# Fitting a minibinder to an AraC/XylS-type helix-turn-helix protein

Lysine and arginine make awkward neighbours for a greasy patch. Their tips need water or a polar partner, while their long hydrocarbon stems can be buried like any other nonpolar surface. The site on this target, an HTH araC/xylS-type domain-containing protein, mixes such residues with exposed hydrophobic side chains, so a binder has to cover the carbon without stranding the charges.

The target sequence: MLQMRYNDFEVIKLKIEEKRMRTIKSLIFSRGLTMKEVMEKFGYNSYEGFKRAIKQNRRNRYNEVLSYLKD

The starting design, a 93-residue helical minibinder: SDEEDEEVLRRMVEAASDPRLRRRVKRAARRALRRRGLRLGGDPAQLPAVAEAAAEAAKEVLAEERPEIAAEITSPQALSDLGQLVIILLEED

Folding the sequences together gives this model.
């Protein structure tokens, strides 16, 4: 992190994406839901498309799904 | 826009390359988590609150040290990115 800042932007971006996906998976599990149920709620029929939307927050999807899953 | 949000993330990552600023952000974030009874390795249900507290603490520090960057942190995307960035920094310890 300290000495590798410019290469680190792409690495940090990927780490953020991974954390987003882990957060959503953890919340789905803690709510007793399935990934399929949440995907269908938001109109996704493929896991890969849903995963990409979450990781990259496409159309603010990460925040919308997060809001749905919060208390 | 996506392009604007990515530029803000890039500026926040650049700011984090300053060791003094990075230390201030981490200290403020740790304090904010402690005040709220939140832990990094805790209950997954706390993850949204952890990210929110971290982002708020970091934005306050940035408002003092890099106000031009803090002024750009206005979208849900930018705040989400900031929270995750701070969590990454804290996990390095």
């Amino acid at each position: 992190m300290l000495q590798m800042r410019y290469n680190d932007f792409e690495v940090i971006k990927l780490k953020i994406e991974e954390k987003r996906m882990r957060t959503i998976k953890s919340l789905i599990f803690s709510r007793g839901l399935t990934m399929k149920e949440v995907m269908e709620k938001f109109g996704y029929n493929s896991y890969e498309g849903f995963k990409r939307a979450i990781k990259q927050n496409r159309r603010n999807r990460y925040n919308e799904v997060l809001s749905y899953l919060k208390d | 826009s996506d392009e604007e949000d990515e530029e803000v993330l890039r500026r926040m990552v650049e700011a984090a390359s300053d060791p003094r600023l990075r230390r201030r952000v981490k200290r403020a974030a740790r304090r904010a988590l402690r005040r709220r009874g939140l832990r990094l390795g805790g209950d997954p249900a706390q993850l949204p609150a952890v990210a929110e507290a971290a982002a708020e603490a970091a934005k306050e520090v940035l408002a003092e040290e890099r106000p031009e960057i803090a002024a750009e942190i206005t979208s849900p995307q930018a705040l989400s990115d900031l929270g995750q960035l701070v969590i990454i920094l804290l996990e390095e310890d």

At each step, a script made one or two mutations in the parent sequence, meaning the best design so far. All structures and outcomes here were predicted by a model, so they are plausible but untested by experiment.

## Step 1: A16V and R22S

Making A16V in binder helix 1 and R22S in helix 2 left predicted affinity about the same. One added hydrophobic bulk and the other removed a charge, but neither position held a lasting contact with the target before or after. The parent sequence stayed as it was.

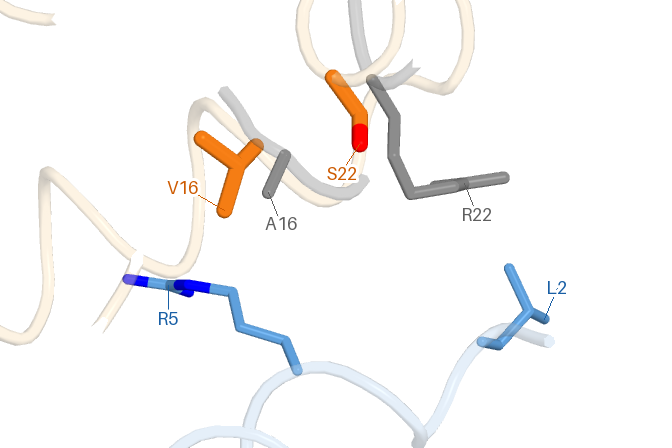
A16V and R22S with target L2 and R5, showing old side chains in gray, new ones in orange and target residues in blue. The close-ups each come from a single predicted structure, whose polar contacts are dashed; only those that persist from model to model count as bonds in the text.

## Step 2: L9F and V13W

With L9F and V13W in helix 1, computed binding went down, and both were dropped. Binder L9 had rested against target F9 and I16, and binder V13 against target F9 and I12. The aromatic replacements kept those partners and reached target K13 and D8, respectively. However, binder E6 lost its packing against target F9, and binder L85 lost target I12. The larger rings may have wedged apart an already filled patch.

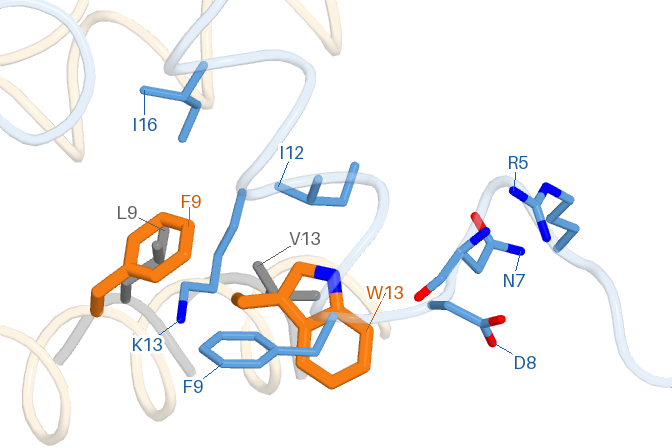
L9F and V13W with target residues including D8, F9, I12, K13 and I16.

## Step 3: S80N

S80N, in helix 5, made little difference to predicted binding. The serine had only grazed target R20, Y62 and N63, whereas the longer asparagine hydrogen-bonded to R20 and lay against Y62. Elsewhere, binder L9 gained target K13 while binder P44 lost target S26, so the changes may have offset each other. The mutation was not kept.

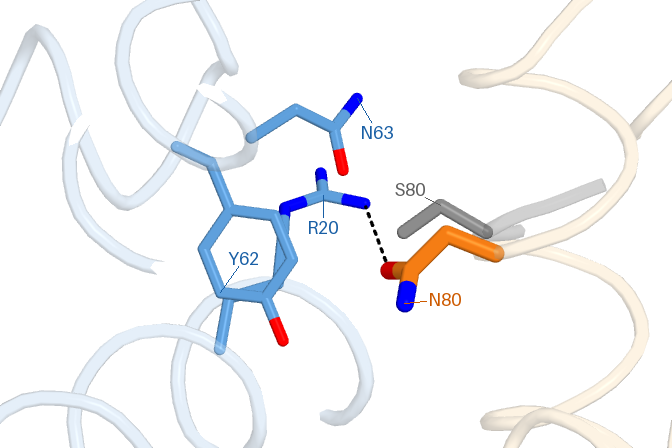
S80N beside target R20, Y62 and N63.

## Step 4: V13Q and P48Y

After V13Q in helix 1 and P48Y in helix 3, predicted affinity fell sharply, and the pair was discarded. Binder V13 had covered target F9 and I12, and binder P48 had sat against target L66 and K70. The variant could not be placed reliably. A polar amide on a hydrophobic patch could be responsible, as could a bulky ring replacing a compact proline.

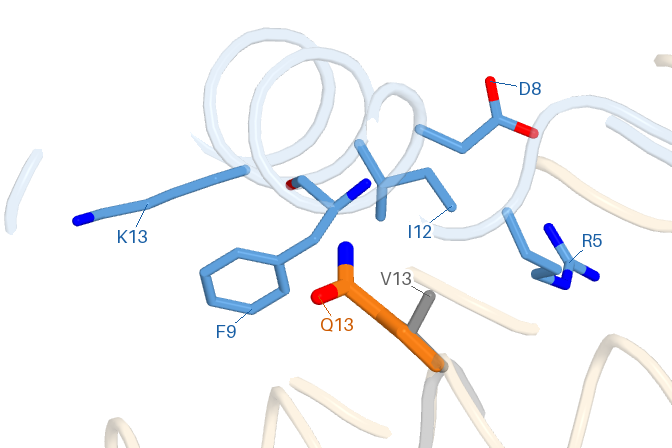
V13Q, overlaid on the parent's pose, with target R5, D8, F9, I12 and K13.

## Step 5: D81W

The helix 5 mutation D81W was predicted to diminish binding and was rejected. Binder D81 had formed a salt bridge with target R20, and with tryptophan there the model found no dependable binding arrangement. Losing the arginine's charge partner is a likely cause, though the size of the indole may also have mattered.

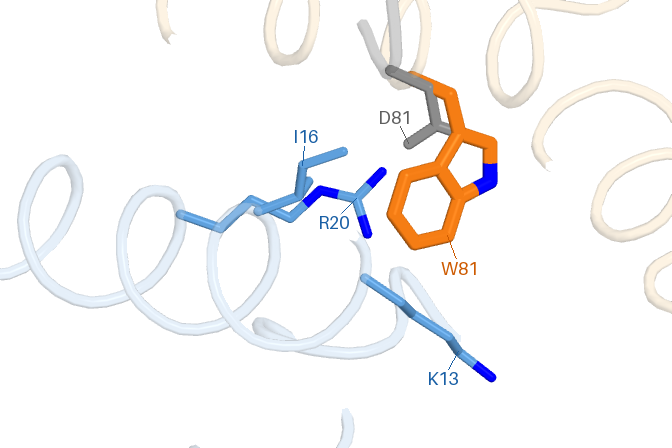
D81W near target K13, I16 and R20.

## Step 6: R10Y and D81G

Combining R10Y in helix 1 with D81G made predicted binding much weaker, so neither was retained. Binder R10 had leaned on target F9, but the variant's position was too uncertain to assign new contacts. Glycine, like tryptophan, removed the acid facing target R20, and it also tends to loosen helices. The tyrosine's share of the loss could not be separated out.

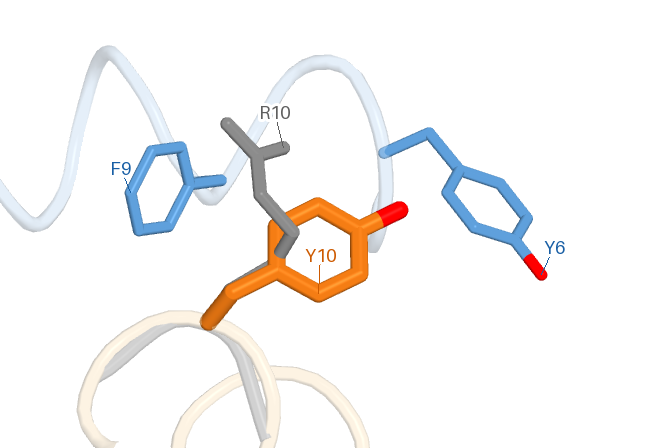
R10Y, superimposed on the parent's pose, with target Y6 and F9.

## Step 7: A49E

A49E in helix 3 left computed binding essentially level. Neither alanine nor glutamate engaged the target consistently, so the new charge had no steady partner. Binder S80 picked up a hydrogen bond to target R20, but the starting design remained the parent sequence.

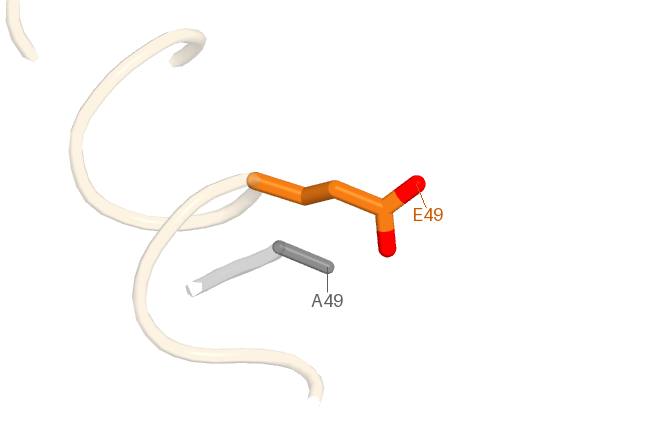
A49E, with no target residue close enough to be drawn.

## Step 8: E92F

With E92F at the end of helix 5, the modelled interface deteriorated badly, and the mutation was dropped. The contacts do not explain this, since binder E92 had no stable target partner and the variant had no trustworthy placement. Perhaps the negative charge helped from a distance against this basic surface.

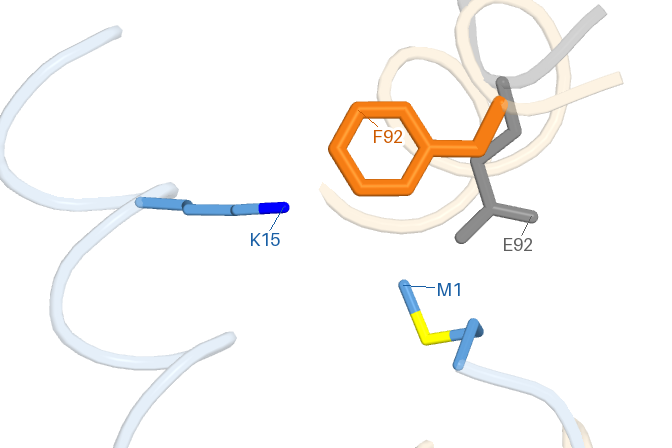
E92F, laid over the parent's pose, with target M1 and K15.

## Step 9: S17R and I87V

S17R in helix 1 and I87V in helix 5 produced no clear change in predicted affinity. Unlike the serine, the arginine reached target N7, touching it and hydrogen-bonding to its backbone. Valine preserved the isoleucine's contact with target K19. Pinning down a flexible arginine may cost about as much as such a bond returns. Neither mutation was adopted.

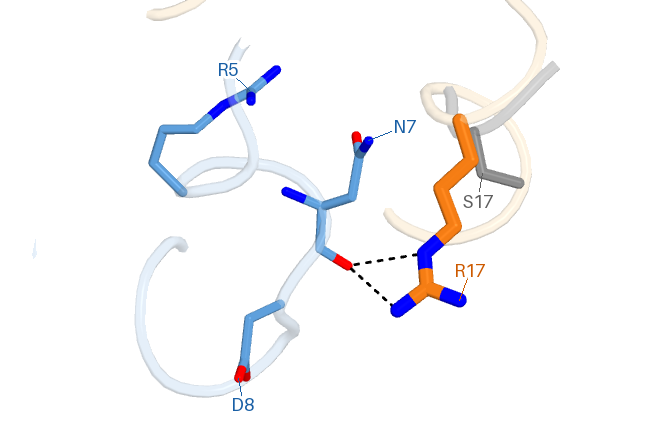
S17R beside target R5, N7 and D8.

## Step 10: A16L and S80T

When A16L was paired with S80T, computed binding held steady. Binder position 16 still made no persistent contact. Threonine 80 went beyond the serine's glancing touch, settling against target Y62 and N63 and hydrogen-bonding to the latter. That bond may simply have replaced one to water. The parent sequence was unchanged.

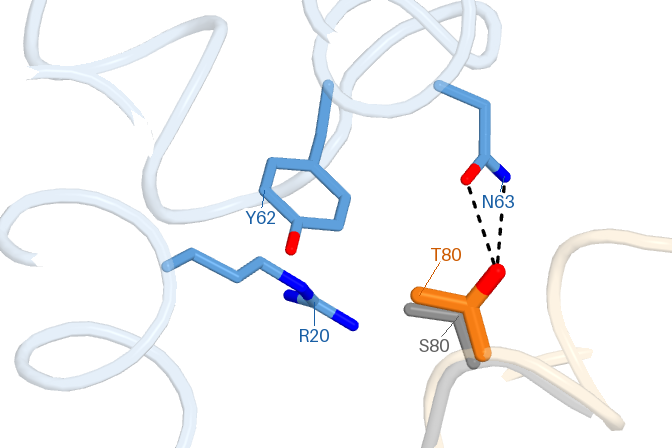
S80T with target R20, Y62 and N63.

## Step 11: A49E and Q77E

A49E was tried again, now with Q77E in helix 5, and predicted affinity rose. Binder Q77 had hydrogen-bonded to N57 in a target loop. The glutamate instead lay against target N60 and bonded to its backbone, while binder E49 brushed target K70 and binder S80 again bonded to target R20.

A carboxylate is a good acceptor for a backbone NH, and target R58 and R59 make this loop positively charged. Since A49E alone had changed little, Q77E probably mattered more, although the two may have cooperated. Both entered the parent sequence.

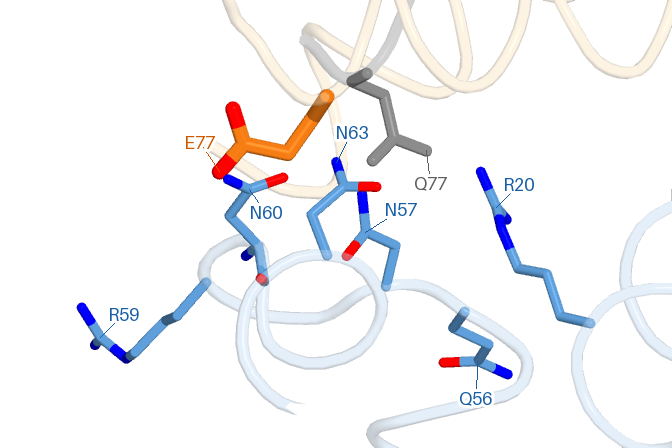
Q77E with target residues including N57, R59, N60 and N63.

## Step 12: V13L and L47F

V13L and the helix 3 mutation L47F weakened predicted binding and were set aside. Leucine 13 kept target F9 and I12 but lost the contact with target D8 that valine made in this parent. Phenylalanine 47 added target K19 to the existing contact with target T23, and binder Q84 gained a hydrogen bond to target Y62. As in step 2, extra bulk may have disturbed the fit despite the new contacts.

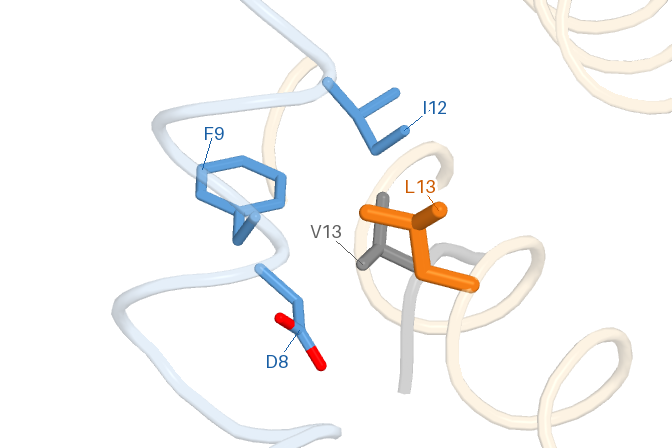
V13L against target D8, F9 and I12.

## Step 13: S80N and I87V

With S80N and I87V together, the modelled interface improved, and both were carried forward. Asparagine kept the serine's hydrogen bond to target R20 and added contact with target Y62. Valine sat against target K19, which isoleucine only skimmed in this parent, and binder P76 met target N60.

Both mutations had appeared in neutral steps earlier. Their value may have depended on each other, or on the new loop contact made by binder E77.

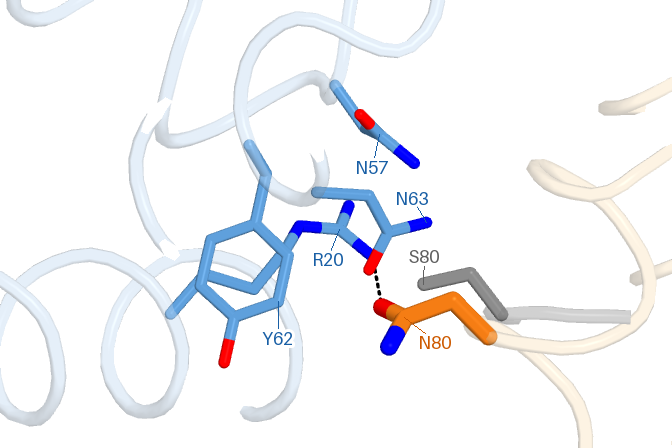
S80N among target R20, N57, Y62 and N63.

## Step 14: L40V and E77Q

L40V, in a binder loop, came with the reversal E77Q, and computed binding went down. Position 40 had no regular target contact either way. Glutamine 77 returned to target N57, giving up the backbone bond to target N60, while binder P76 lost N60 and binder P48 lost target K70. This supported a role for the acid at 77, though L40V could have affected the fold. Neither was kept.

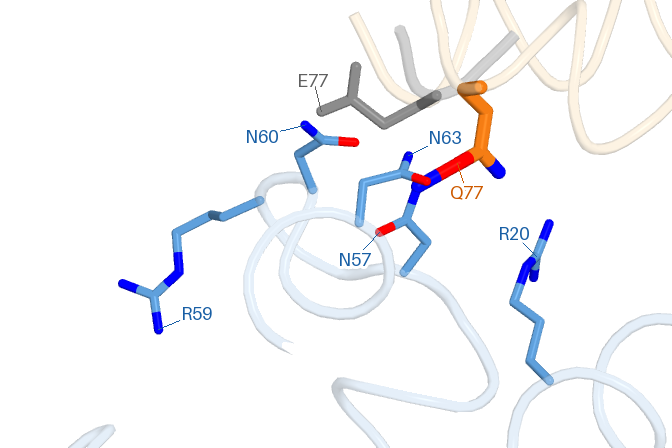
E77Q with target R20, N57, R59, N60 and N63.

## Step 15: A16L and P76S

The pair A16L and P76S lowered predicted affinity and was rejected. Leucine 16 again found no steady partner. Binder P76, in helix 5, had rested on target N60, whereas serine only grazed target N60 and N63. Binder A45 gained target L27, but binder L47, P48 and V87 lost target T23, K70 and K19, respectively. The rigid proline may have helped to set the angle of the whole binder.

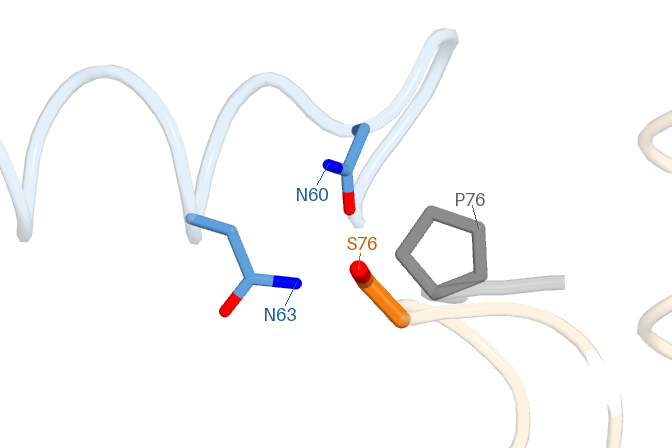
P76S beside target N60 and N63.

## Step 16: Q84L

Q84L, in helix 5, was predicted to boost binding and joined the parent sequence. Glutamine had touched target I16, while leucine lay across target I16, K19 and R20. Helix 3 adjusted too: binder P44 made a backbone hydrogen bond to target T23, binder A45 met target L27, and binder L47 moved from target T23 to K19.

This gain belonged to a single mutation. The lysine and arginine stems probably formed a hydrophobic shelf with the isoleucine, which suited leucine better than a polar amide.

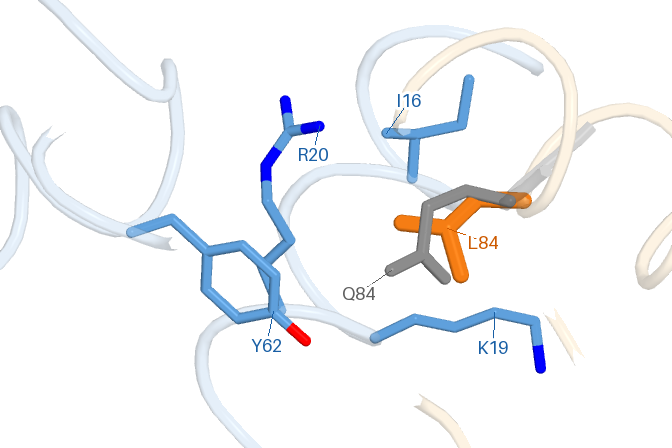
Q84L with target I16, K19, R20 and Y62.

## Step 17: E77N and L84I

Following E77N and L84I, the modelled interface deteriorated, so the parent sequence stood. Asparagine 77 behaved like glutamine, bonding to target N57 in place of the N60 backbone. Isoleucine 84 kept the leucine's partners, although binder V87 lost target K19. The missing acid fits step 14, but isoleucine's different branching may also have contributed.

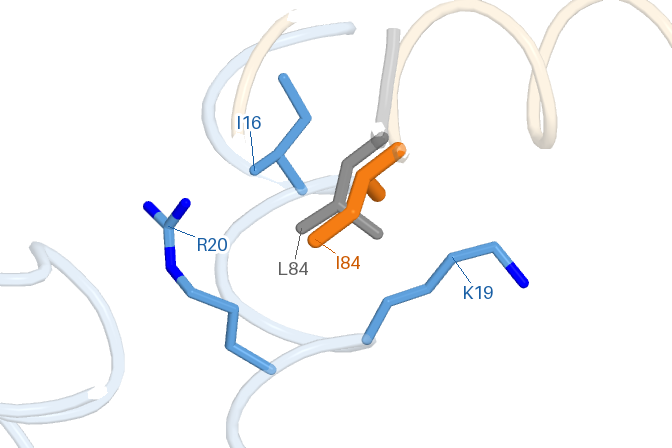
L84I against target I16, K19 and R20.

## Step 18: S17L and R22G

S17L and R22G left predicted binding much as it was, and neither was taken up. Leucine 17 reached target D8 and I12, where serine had made no lasting contact, and binder E92 gained a salt bridge to target K15. Position 22 remained unengaged. Glycine's cost to helix 2 may have cancelled a gain, or these peripheral contacts may have been worth little.

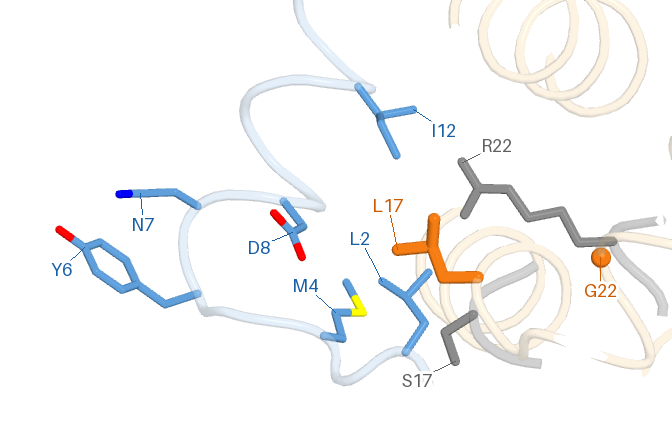
S17L and R22G with target residues including N7, D8 and I12.

## Step 19: L9Y and P48D

With L9Y and P48D, predicted affinity fell, and both were discarded. Tyrosine 9 hydrogen-bonded to the backbone of target F9 and K13 but gave up the leucine's packing against target F9 and I16. Aspartate 48 stayed against target L66 and K70 and formed a salt bridge with the latter, but lost target T23.

Binder P44 also traded its bond to target T23 for contact with target S26, while binder A45 lost target L27 and binder L84 lost target K19. The new polar interactions apparently did not repay the lost packing.

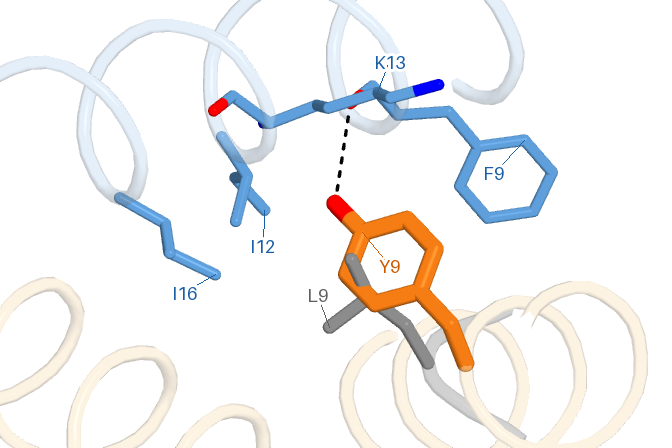
L9Y with target F9, I12, K13 and I16.

## The final design

The best design came from step 16 and carried A49E, Q77E, S80N, Q84L and I87V. Its predicted binding was far stronger than that of the starting design, and its interface was modelled with confidence.

Its sequence: SDEEDEEVLRRMVEAASDPRLRRRVKRAARRALRRRGLRLGGDPAQLPEVAEAAAEAAKEVLAEERPEIAAEITSPEALNDLGLLVVILLEED

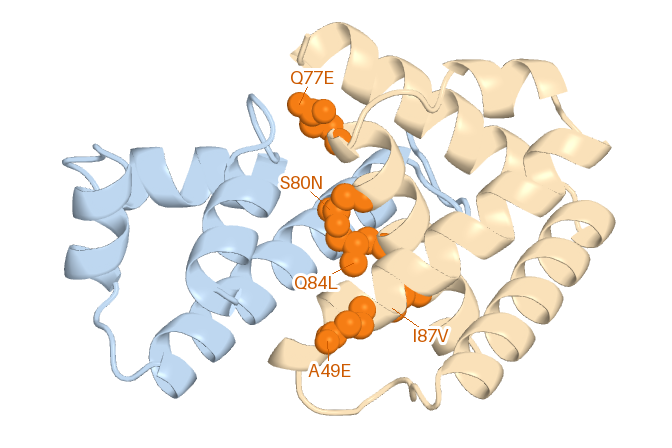
The final complex, with the target in pale blue, the binder in pale orange and side chains that differ from the start as orange spheres.

## What this target wants from a binder

The predictions favor a hydrophobic centre built from moderately sized aliphatic side chains. Binder L9, V13, L85 and I88 covered the target's F9, I12 and I16 patch, while binder L47, L84 and V87 extended the cover over target K19. The clearest single lesson was leucine over glutamine at position 84.

Around that centre, they favor acids facing the target's positive charges: binder E6 with target K13, E49 with target K70, D81 with target R20 and E91 with target K19. Near the target loop, the preferred combination was proline at binder position 76, glutamate at 77 for the backbone of target N60, and asparagine at 80 for target R20 and Y62.

The predictions argue against removing the acids at binder positions 81 and 92. On the less direct evidence of paired mutations, they also disfavor larger or more polar residues at 9 and 13, neutral amides at 77, and replacing the prolines at 48 and 76. An added contact often brought no predicted benefit, so each is best judged alongside what the rest of the interface gives up.